# Nanobody design against small ribosomal subunit protein uS10

Target, small ribosomal subunit protein uS10: MSDNQRIRIRLKAFDHRLIDRSTREIVETARRTGAIIRGPILLPTKIERYTVLISPNIDKDARDQYEIRTHKRLVDISEPTDKTVDALMKLDLAAGVDVQIELLNKKSGA

Starting nanobody, numbered sequentially along the chain: QVQLVESGGALVQPGGSLRLSCAASGFTLGGYITRWYRQAPGKEREWVAGMIFSSTLTSYEDSVKGRFTISRDDARNTVYLQMNSLKPEDTAVYYCNVLPSPKYWGQGTQVTVSS

Structure prediction before any mutation:
């Protein structure tokens, strides 16, 4: 792993408990390999709201508001080692967490 | 619809070579950790190899190091597993997946190494 590279990990999930558990596992895994961790950063939650009519004849004033919350986290790994990459490859995280990884060619500690 | 489709499995003799393909549709592989697993009859599915982006960020299970090479073609949105010096114990159904370990497994592709 090049000394001038950073790994940026973006997590998304509908369940805040799953994303926090997965984020913690990533951070602990990276720390065990000697990498320097920045974050986790809690990014703003995306909220999408939908209004659904229950029935036209049952309750005209009733609405069923339905919302989808997307929780987001950001973790930067500065100075990742070859062991860091190997450990990340073997992670088994809970289903329902979207993990995307970006390799940055910027200096560590930015 | 998000889909991963494995192909390239065949019957080969010990010492032979195969190249497996994993084509992704419905999403772009470029931001994900892409991995190969295999499952022999009566055994649990095991991790074989993984990559982040290009081949410079790869990792392999110890028993396949030096024999298997994972790579990708971003233009074709496809991940490859080049398998050389194949042994009978490599006989398995091979699956690709994307981190996290999702409940979505394709049908896989059968690799059989036998005389």
């Amino acid at each position: 792993m090049s000394d001038n590279q950073r790994i940026r990990i973006r997590l998304k999930a509908f369940d805040h408990r799953l994303i926090d558990r997965s984020t913690r596992e990533i951070v602990e895994t990276a720390r065990r390999t000697g990498a320097i961790i920045r974050g986790p950063i809690l990014l703003p939650t995306k909220i999408e709201r939908y209004t659904v009519l229950i029935s036209p004849n049952i309750d005209k004033d009733a609405r069923d508001q339905y919302e989808i919350r997307t929780h987001k986290r950001l973790v930067d790994i500065s100075e990742p080692t070859d062991k860091t990459v190997d450990a990340l490859m073997k992670l088994d995280l809970a289903a329902g967490v979207d993990v995307q990884i970006e390799l940055l060619n910027k200096k560590s500690g930015a | 619809q998000v889909q991963l489709v494995e192909s390239g499995g065949a019957l080969v003799q010990p010492g032979g070579s195969l190249r497996l393909s994993c084509a992704a549709s419905g999403f772009t592989l470029g931001g994900y950790i892409t991995r190969w697993y295999r499952q022999a009859p009566g055994k649990e599915r095991e991790w074989v190899a993984g990559m982040i982006f290009s081949s410079t960020l790869t990792s392999y299970e110890d028993s396949v190091k030096g024999r298997f090479t994972i790579s990708r073609d971003d233009a074709r949105n496809t991940v490859y597993l080049q398998m050389n010096s194949l042994k009978p114990e490599d006989t398995a159904v091979y699956y690709c997946n994307v981190l996290p370990s999702p409940k979505y497994w394709g049908q896989g592709t059968q690799v059989t190494v036998s005389s």

All structures here, and all verdicts on whether binding rises, falls or holds, are computed rather than measured.

## Mutant 1

Problem: How does the starting nanobody, the first baseline, respond to p.Leu57Tyr in CDR2 with p.Ser101His in CDR3?

Solution: The mutant ranks lower and is set aside. Like the leucine, Tyr57 rests against target Val85 and Leu103, but it loses Met1. Nanobody residue 101 has no lasting contact before or after, while Leu99 gains one with target Val99. The bulkier ring may fit less well, though neither swap is tested alone.

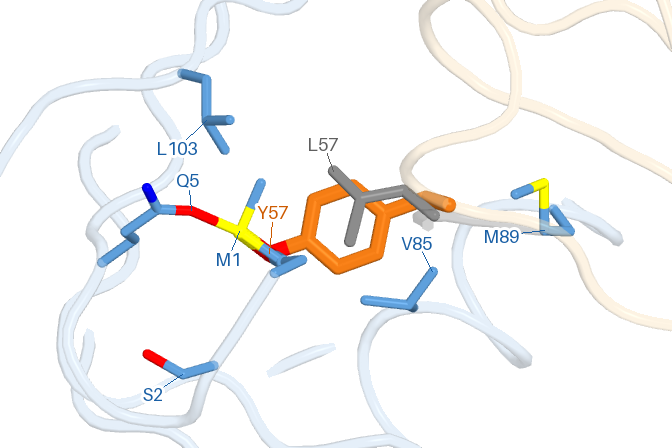
The p.Leu57Tyr swap near target Met1, Val85 and Leu103, with the old side chain gray, the new one orange and target residues blue. Throughout, dashed lines are the polar contacts of just the one model drawn; the text counts only contacts that most of the models share.

## Mutant 2

Problem: What does p.Ile52Arg in CDR2 do?

Solution: It is predicted to bind far worse. Ile52 lies against target Met89 and Ile101, whereas the arginine mutant cannot be placed on the target with confidence. A long, charged side chain probably suits this hydrophobic patch poorly.

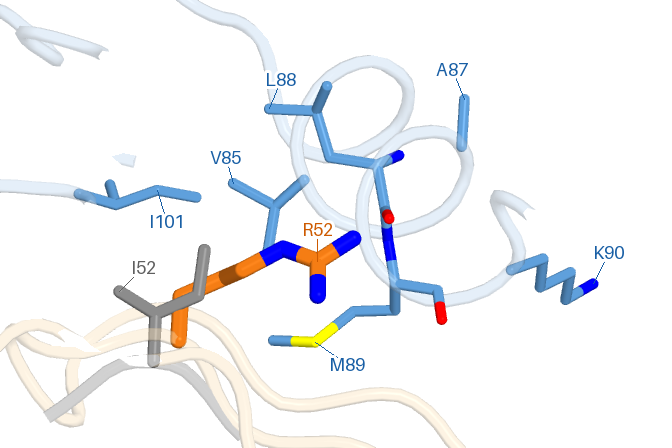
The p.Ile52Arg swap laid onto the baseline's pose, near target Met89 and Ile101.

## Mutant 3

Problem: What happens when CDR3 takes both p.Leu99Phe and p.Pro100Gly?

Solution: The ranking is about level, so the baseline stays. Leu99 contacts target Leu91, and the larger phenylalanine also reaches Leu93 and Val99. Pro100 sits against target Val97 and Val99, while glycine only grazes Val97 and Asp98. Hydrophobic contact grows at one position and shrinks at the next, with no clear net benefit.

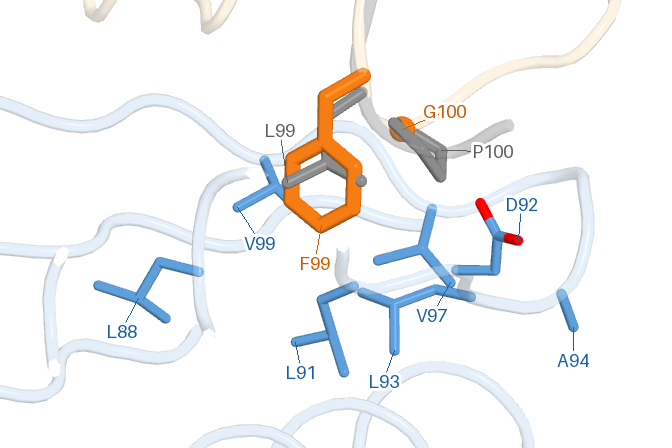
The p.Leu99Phe and p.Pro100Gly swaps beside target Leu91, Leu93, Val97 and Val99.

## Mutant 4

Problem: How do p.Tyr32Glu in CDR1 and p.Met51Glu in CDR2 fare together?

Solution: The pair is computed to be unfavorable. Tyr32 lies against target Asp98 and Gln100 and hydrogen-bonds to both, but glutamate holds neither. Nanobody residue 51 only brushes target Met89 in either form, and Ser59 loses its close fit against target Asp86. Repulsion between Glu32 and target Asp98 is plausible, although the second new charge may also contribute.

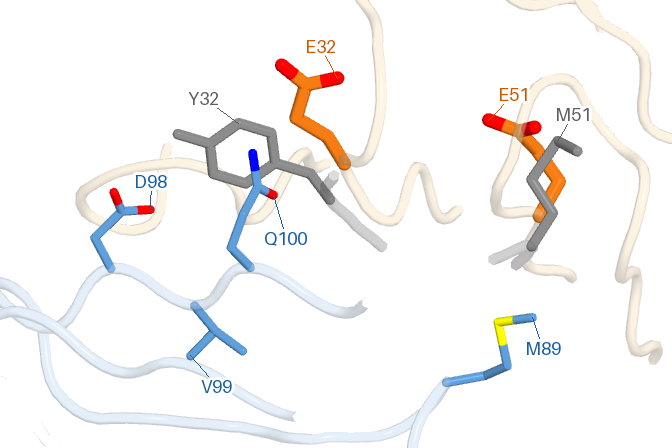
The p.Tyr32Glu and p.Met51Glu swaps with target Met89, Asp98 and Gln100.

## Mutant 5

Problem: What is the effect of p.Pro100Gly by itself?

Solution: This mutant ranks higher and becomes the baseline. Glycine keeps only a trace of proline's contact with target Val97 and Val99. However, nanobody Leu99 now reaches target Leu93, and nanobody Lys103 meets target Ala95. Removing the rigid proline ring may let CDR3 settle more comfortably. The comparison also suggests that Phe99 offsets this benefit in mutant 3.

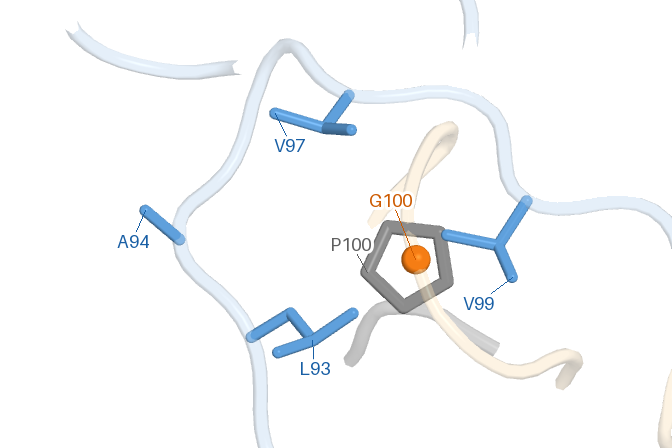
The p.Pro100Gly swap near target Leu93, Val97 and Val99.

## Mutant 6

Problem: With Gly100 in place, how does p.Tyr32Leu compare?

Solution: The swap is computed to be strongly unfavorable. In this baseline, Tyr32 covers target Asp98, Val99 and Gln100 and hydrogen-bonds to Asp98. Leucine merely skims Val99 and Gln100, and nanobody Lys103 loses target Ala95. This partly polar strand seems to need more reach than leucine offers, along with a hydrogen-bond donor.

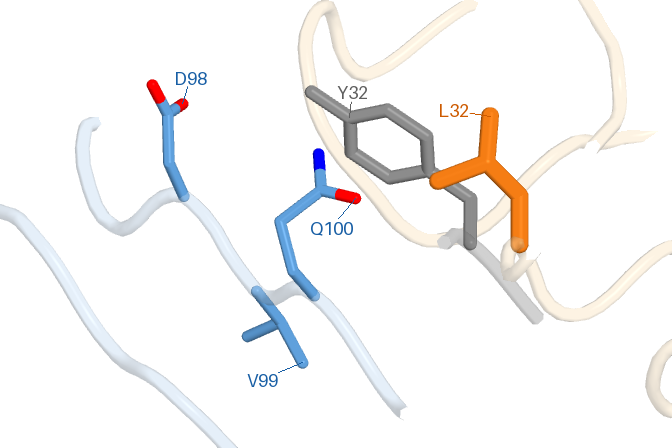
The p.Tyr32Leu swap beside target Asp98, Val99 and Gln100.

## Mutant 7

Problem: What follows from p.Tyr32Arg at the same position?

Solution: Predicted binding is essentially unchanged, and the baseline keeps its tyrosine. A salt bridge from Arg32 to target Asp98 replaces tyrosine's hydrogen bond and broad contact with the strand. Nanobody Phe53 also comes to rest against target Ile101, Glu102 and Leu103. These gains may make up for the lost ring. Taken with the leucine and glutamate mutants, this suggests that position 32 needs to engage target Asp98.

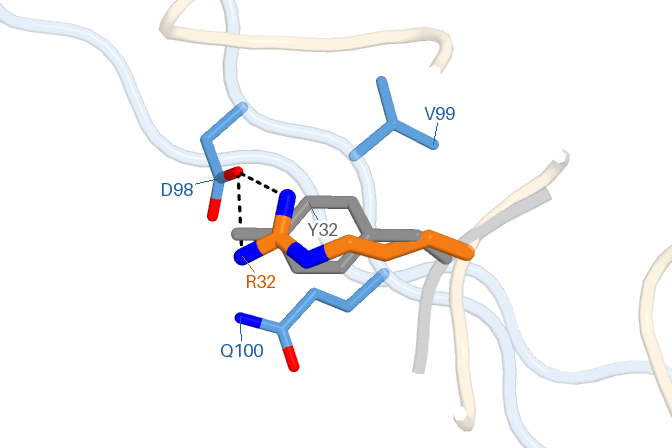
The p.Tyr32Arg swap with target Asp98, Val99 and Gln100.

## Mutant 8

Problem: Where does p.Ile52Thr in CDR2 rank?

Solution: It ranks far below the baseline. Isoleucine's contacts with target Met89 and Ile101 become marginal with threonine, which is similarly branched but smaller and polar. Since arginine also fares badly here, the position appears to need a hydrophobic side chain that fills the space.

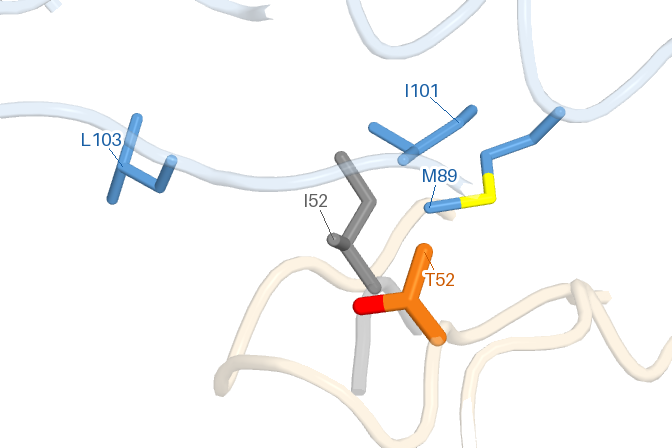
The p.Ile52Thr swap near target Met89, Ile101 and Leu103.

## Mutant 9

Problem: What comes of combining p.Gly31Ser and p.Arg35Phe in CDR1?

Solution: The combination is predicted to bind much worse, and no reliable arrangement of the complex emerges. In the baseline, Gly31 makes a backbone-to-backbone hydrogen bond with target Ile101. Arg35 hydrogen-bonds to the backbone of target Met89 and Leu91, where a helix gives way to a loop. Phenylalanine's ring cannot make such bonds, a likely cost, but the serine's share is not separated out.

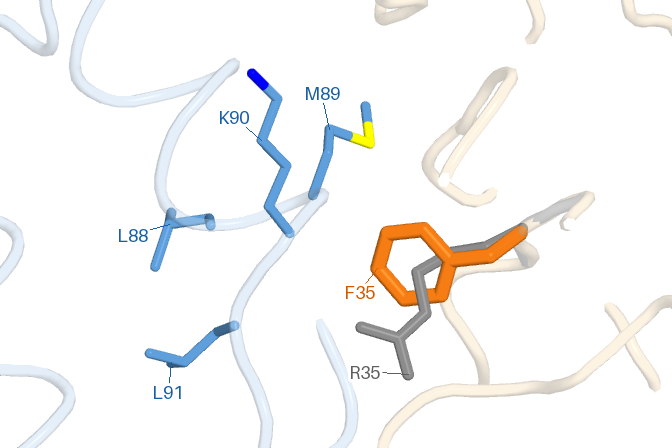
The p.Arg35Phe swap laid onto the baseline's pose, beside target Met89, Lys90 and Leu91.

## Mutant 10

Problem: How does CDR1 respond to p.Gly30Arg with p.Ile33Leu?

Solution: The pair is computed to be favorable, and both swaps enter the baseline. Gly30 has a faint contact with target Gln100, while Arg30 finds no stable partner. Leu33 sits against target Leu88, Met89 and Ile101, just as isoleucine does. Leucine's different branching might fit this hydrophobic patch better, but the contacts do not explain the gain, and neither swap can be credited alone.

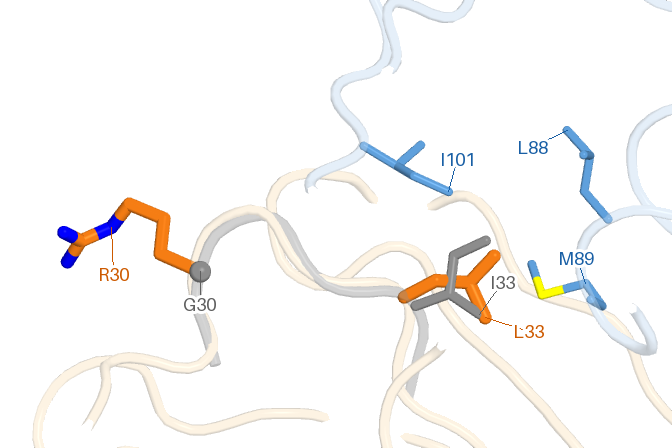
The p.Ile33Leu and p.Gly30Arg swaps with target Leu88, Met89 and Ile101.

## Mutant 11

Problem: What does p.Lys103Gly in CDR3 do to this baseline?

Solution: The swap is computed to be neutral and is not kept. Nanobody Lys103 now makes only glancing contact with target Asp92, and glycine has no steady partner. Despite the opposite charges, that encounter seems to contribute little.

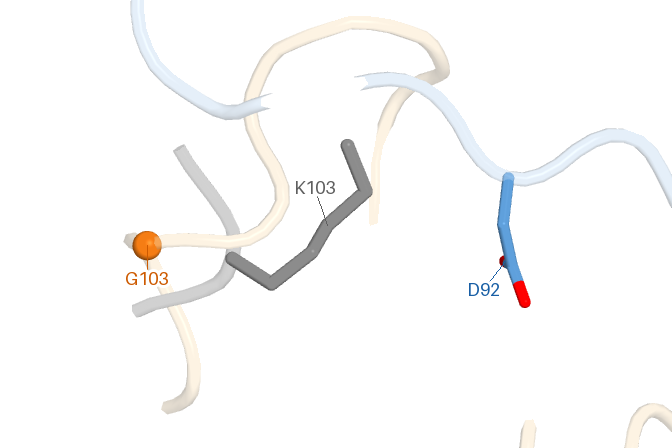
The p.Lys103Gly swap near target Asp92.

## Mutant 12

Problem: How do p.Gly31Asn and p.Thr34Leu in CDR1 compare with the baseline?

Solution: The mutant ranks about the same, so neither swap is adopted. Asn31 preserves glycine's backbone hydrogen bond to target Ile101 and adds contact with Gln100. Nanobody residue 34 stays out of steady contact in either form. Position 31 probably works mainly through its backbone, and its tolerance of asparagine points further toward Phe35 as the trouble in mutant 9.

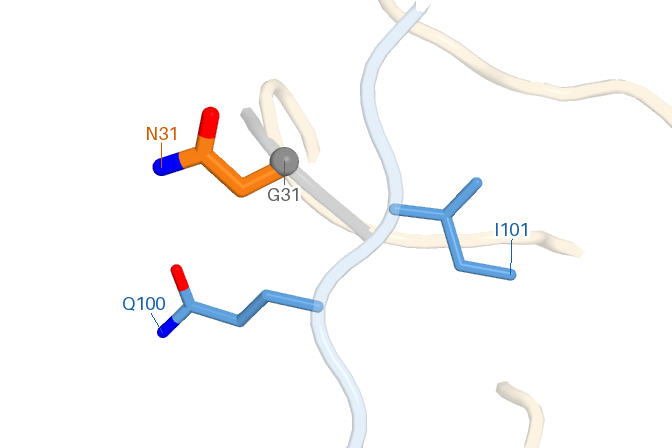
The p.Gly31Asn swap beside target Gln100 and Ile101.

## Mutant 13

Problem: What results from p.Leu33Asp in CDR1 with p.Ser101Met in CDR3?

Solution: The ranking falls sharply, and the mutant's position on the target becomes uncertain. In the baseline, Leu33 nestles against target Leu88, Met89 and Ile101, while nanobody Ser101 shares a backbone hydrogen bond with target Val97. Methionine could in principle keep that bond, whereas aspartate would bring a charge into a hydrophobic patch. Asp33 is therefore the likelier cause, though it is not tested alone.

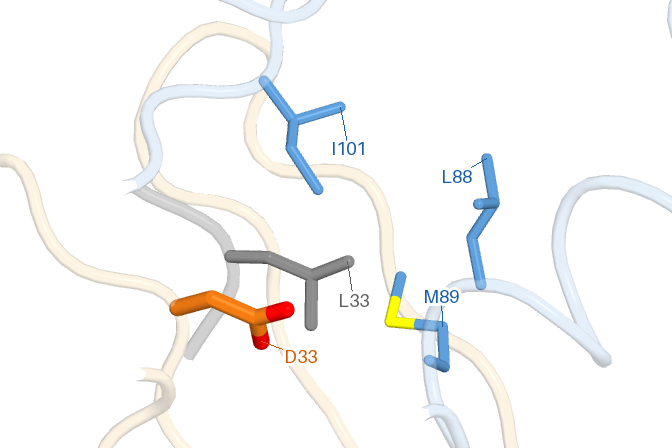
The p.Leu33Asp swap with target Leu88, Met89 and Ile101.

## Mutant 14

Problem: What happens when p.Gly31Asn is paired with p.Lys103Gly?

Solution: Predicted binding holds roughly steady, leaving the baseline in place. Asn31 again retains the backbone bond to target Ile101 and leans on Gln100, while Gly103 gives up lysine's slight contact with target Asp92. As in mutants 11 and 12, neither side chain appears to matter much.

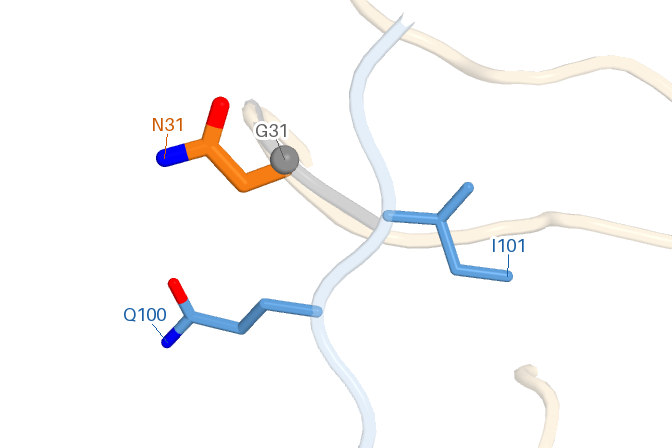
The p.Gly31Asn swap near target Gln100 and Ile101.

## Mutant 15

Problem: How does p.Tyr32Leu fare alongside p.Ser59Val in CDR2?

Solution: Together they are predicted to bind worse. Leu32 loses tyrosine's hydrogen bonds to target Asp98 and Gln100 and hardly reaches Val99 and Gln100. Val59 contacts target Asp86 and Met89, but lacks the hydroxyl that bonds serine to Asp86. Leu32 could account for the loss, given mutant 6. The drop is milder here, but the baseline differs, so valine's own effect remains unclear.

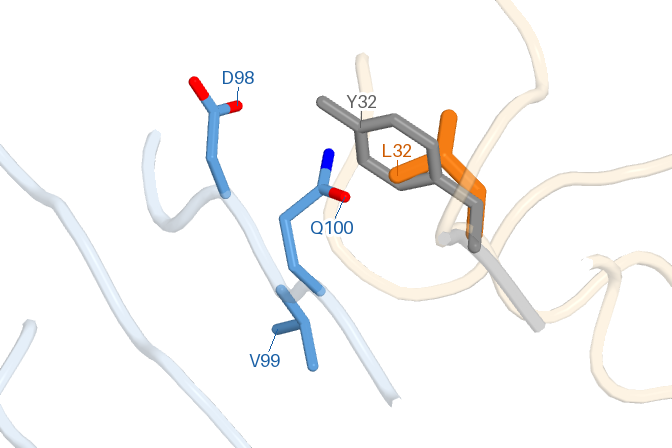
The p.Tyr32Leu swap near target Asp98, Val99 and Gln100.

## Mutant 16

Problem: What is the effect of p.Ser54Pro in CDR2 with p.Leu99Ile in CDR3?

Solution: This mutant ranks below the baseline. Ser54 lightly touches target Ile101 and Glu102, while proline has no persistent contact. Ile99 keeps leucine's contacts with target Leu91 and Leu93 but loses Val99. Either isoleucine's different shape or a proline constraint on CDR2 could be responsible.

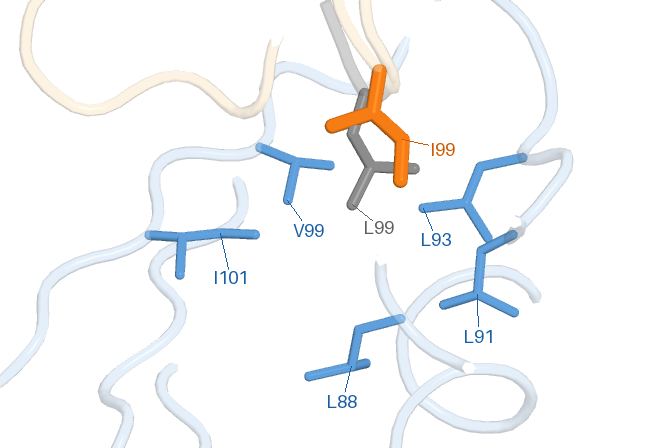
The p.Leu99Ile swap among target Leu91, Leu93 and Val99.

## The resulting design

The best design is mutant 10, which carries p.Gly30Arg, p.Ile33Leu and p.Pro100Gly. It ranks far higher than the starting nanobody, and its predicted interface is moderately confident.

Final sequence: QVQLVESGGALVQPGGSLRLSCAASGFTLRGYLTRWYRQAPGKEREWVAGMIFSSTLTSYEDSVKGRFTISRDDARNTVYLQMNSLKPEDTAVYYCNVLGSPKYWGQGTQVTVSS

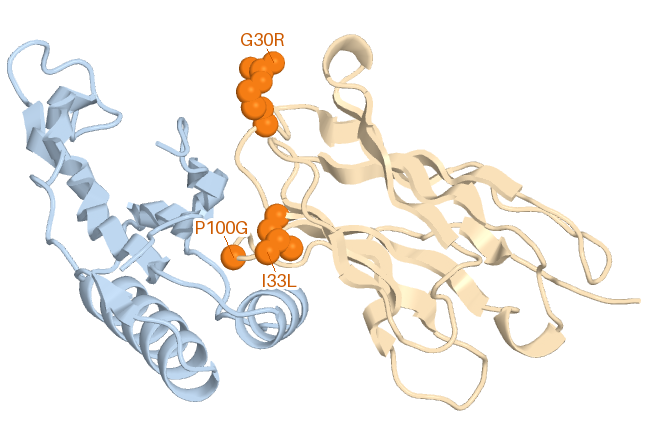
The whole final complex, with the target pale blue, the nanobody pale orange and side chains that differ from the start as orange spheres.

## What uS10 wants from a binder

The predictions favor hydrophobic side chains across the patch formed by a target helix, its following loop and a strand. Nanobody Leu33 covers target Leu88, Met89 and Ile101, Ile52 meets Ile101, and Leu57 meets Val85 and Leu103. Framework Trp47 rests on target Met89 and Lys90. In CDR3, the preferred combination is Leu99, against target Leu91, Leu93 and Val99, followed by a flexible Gly100.

Around this patch, the models favor hydrogen-bond donors. Nanobody position 32 does best with tyrosine or arginine engaging target Asp98. Arg35 bonds to the backbone of target Met89 and Leu91, and Ser59 to Asp86. Nanobody residues 31 and 101 pair through their backbones with target Ile101 and Val97, respectively. Position 31 also accepts asparagine, and the lysine at 103 appears dispensable.

The clearest predicted penalties come from arginine or threonine at nanobody position 52 and leucine at 32. Combined swaps also argue, less firmly, against acidic residues at 32 or 33 and against replacing Arg35 with phenylalanine.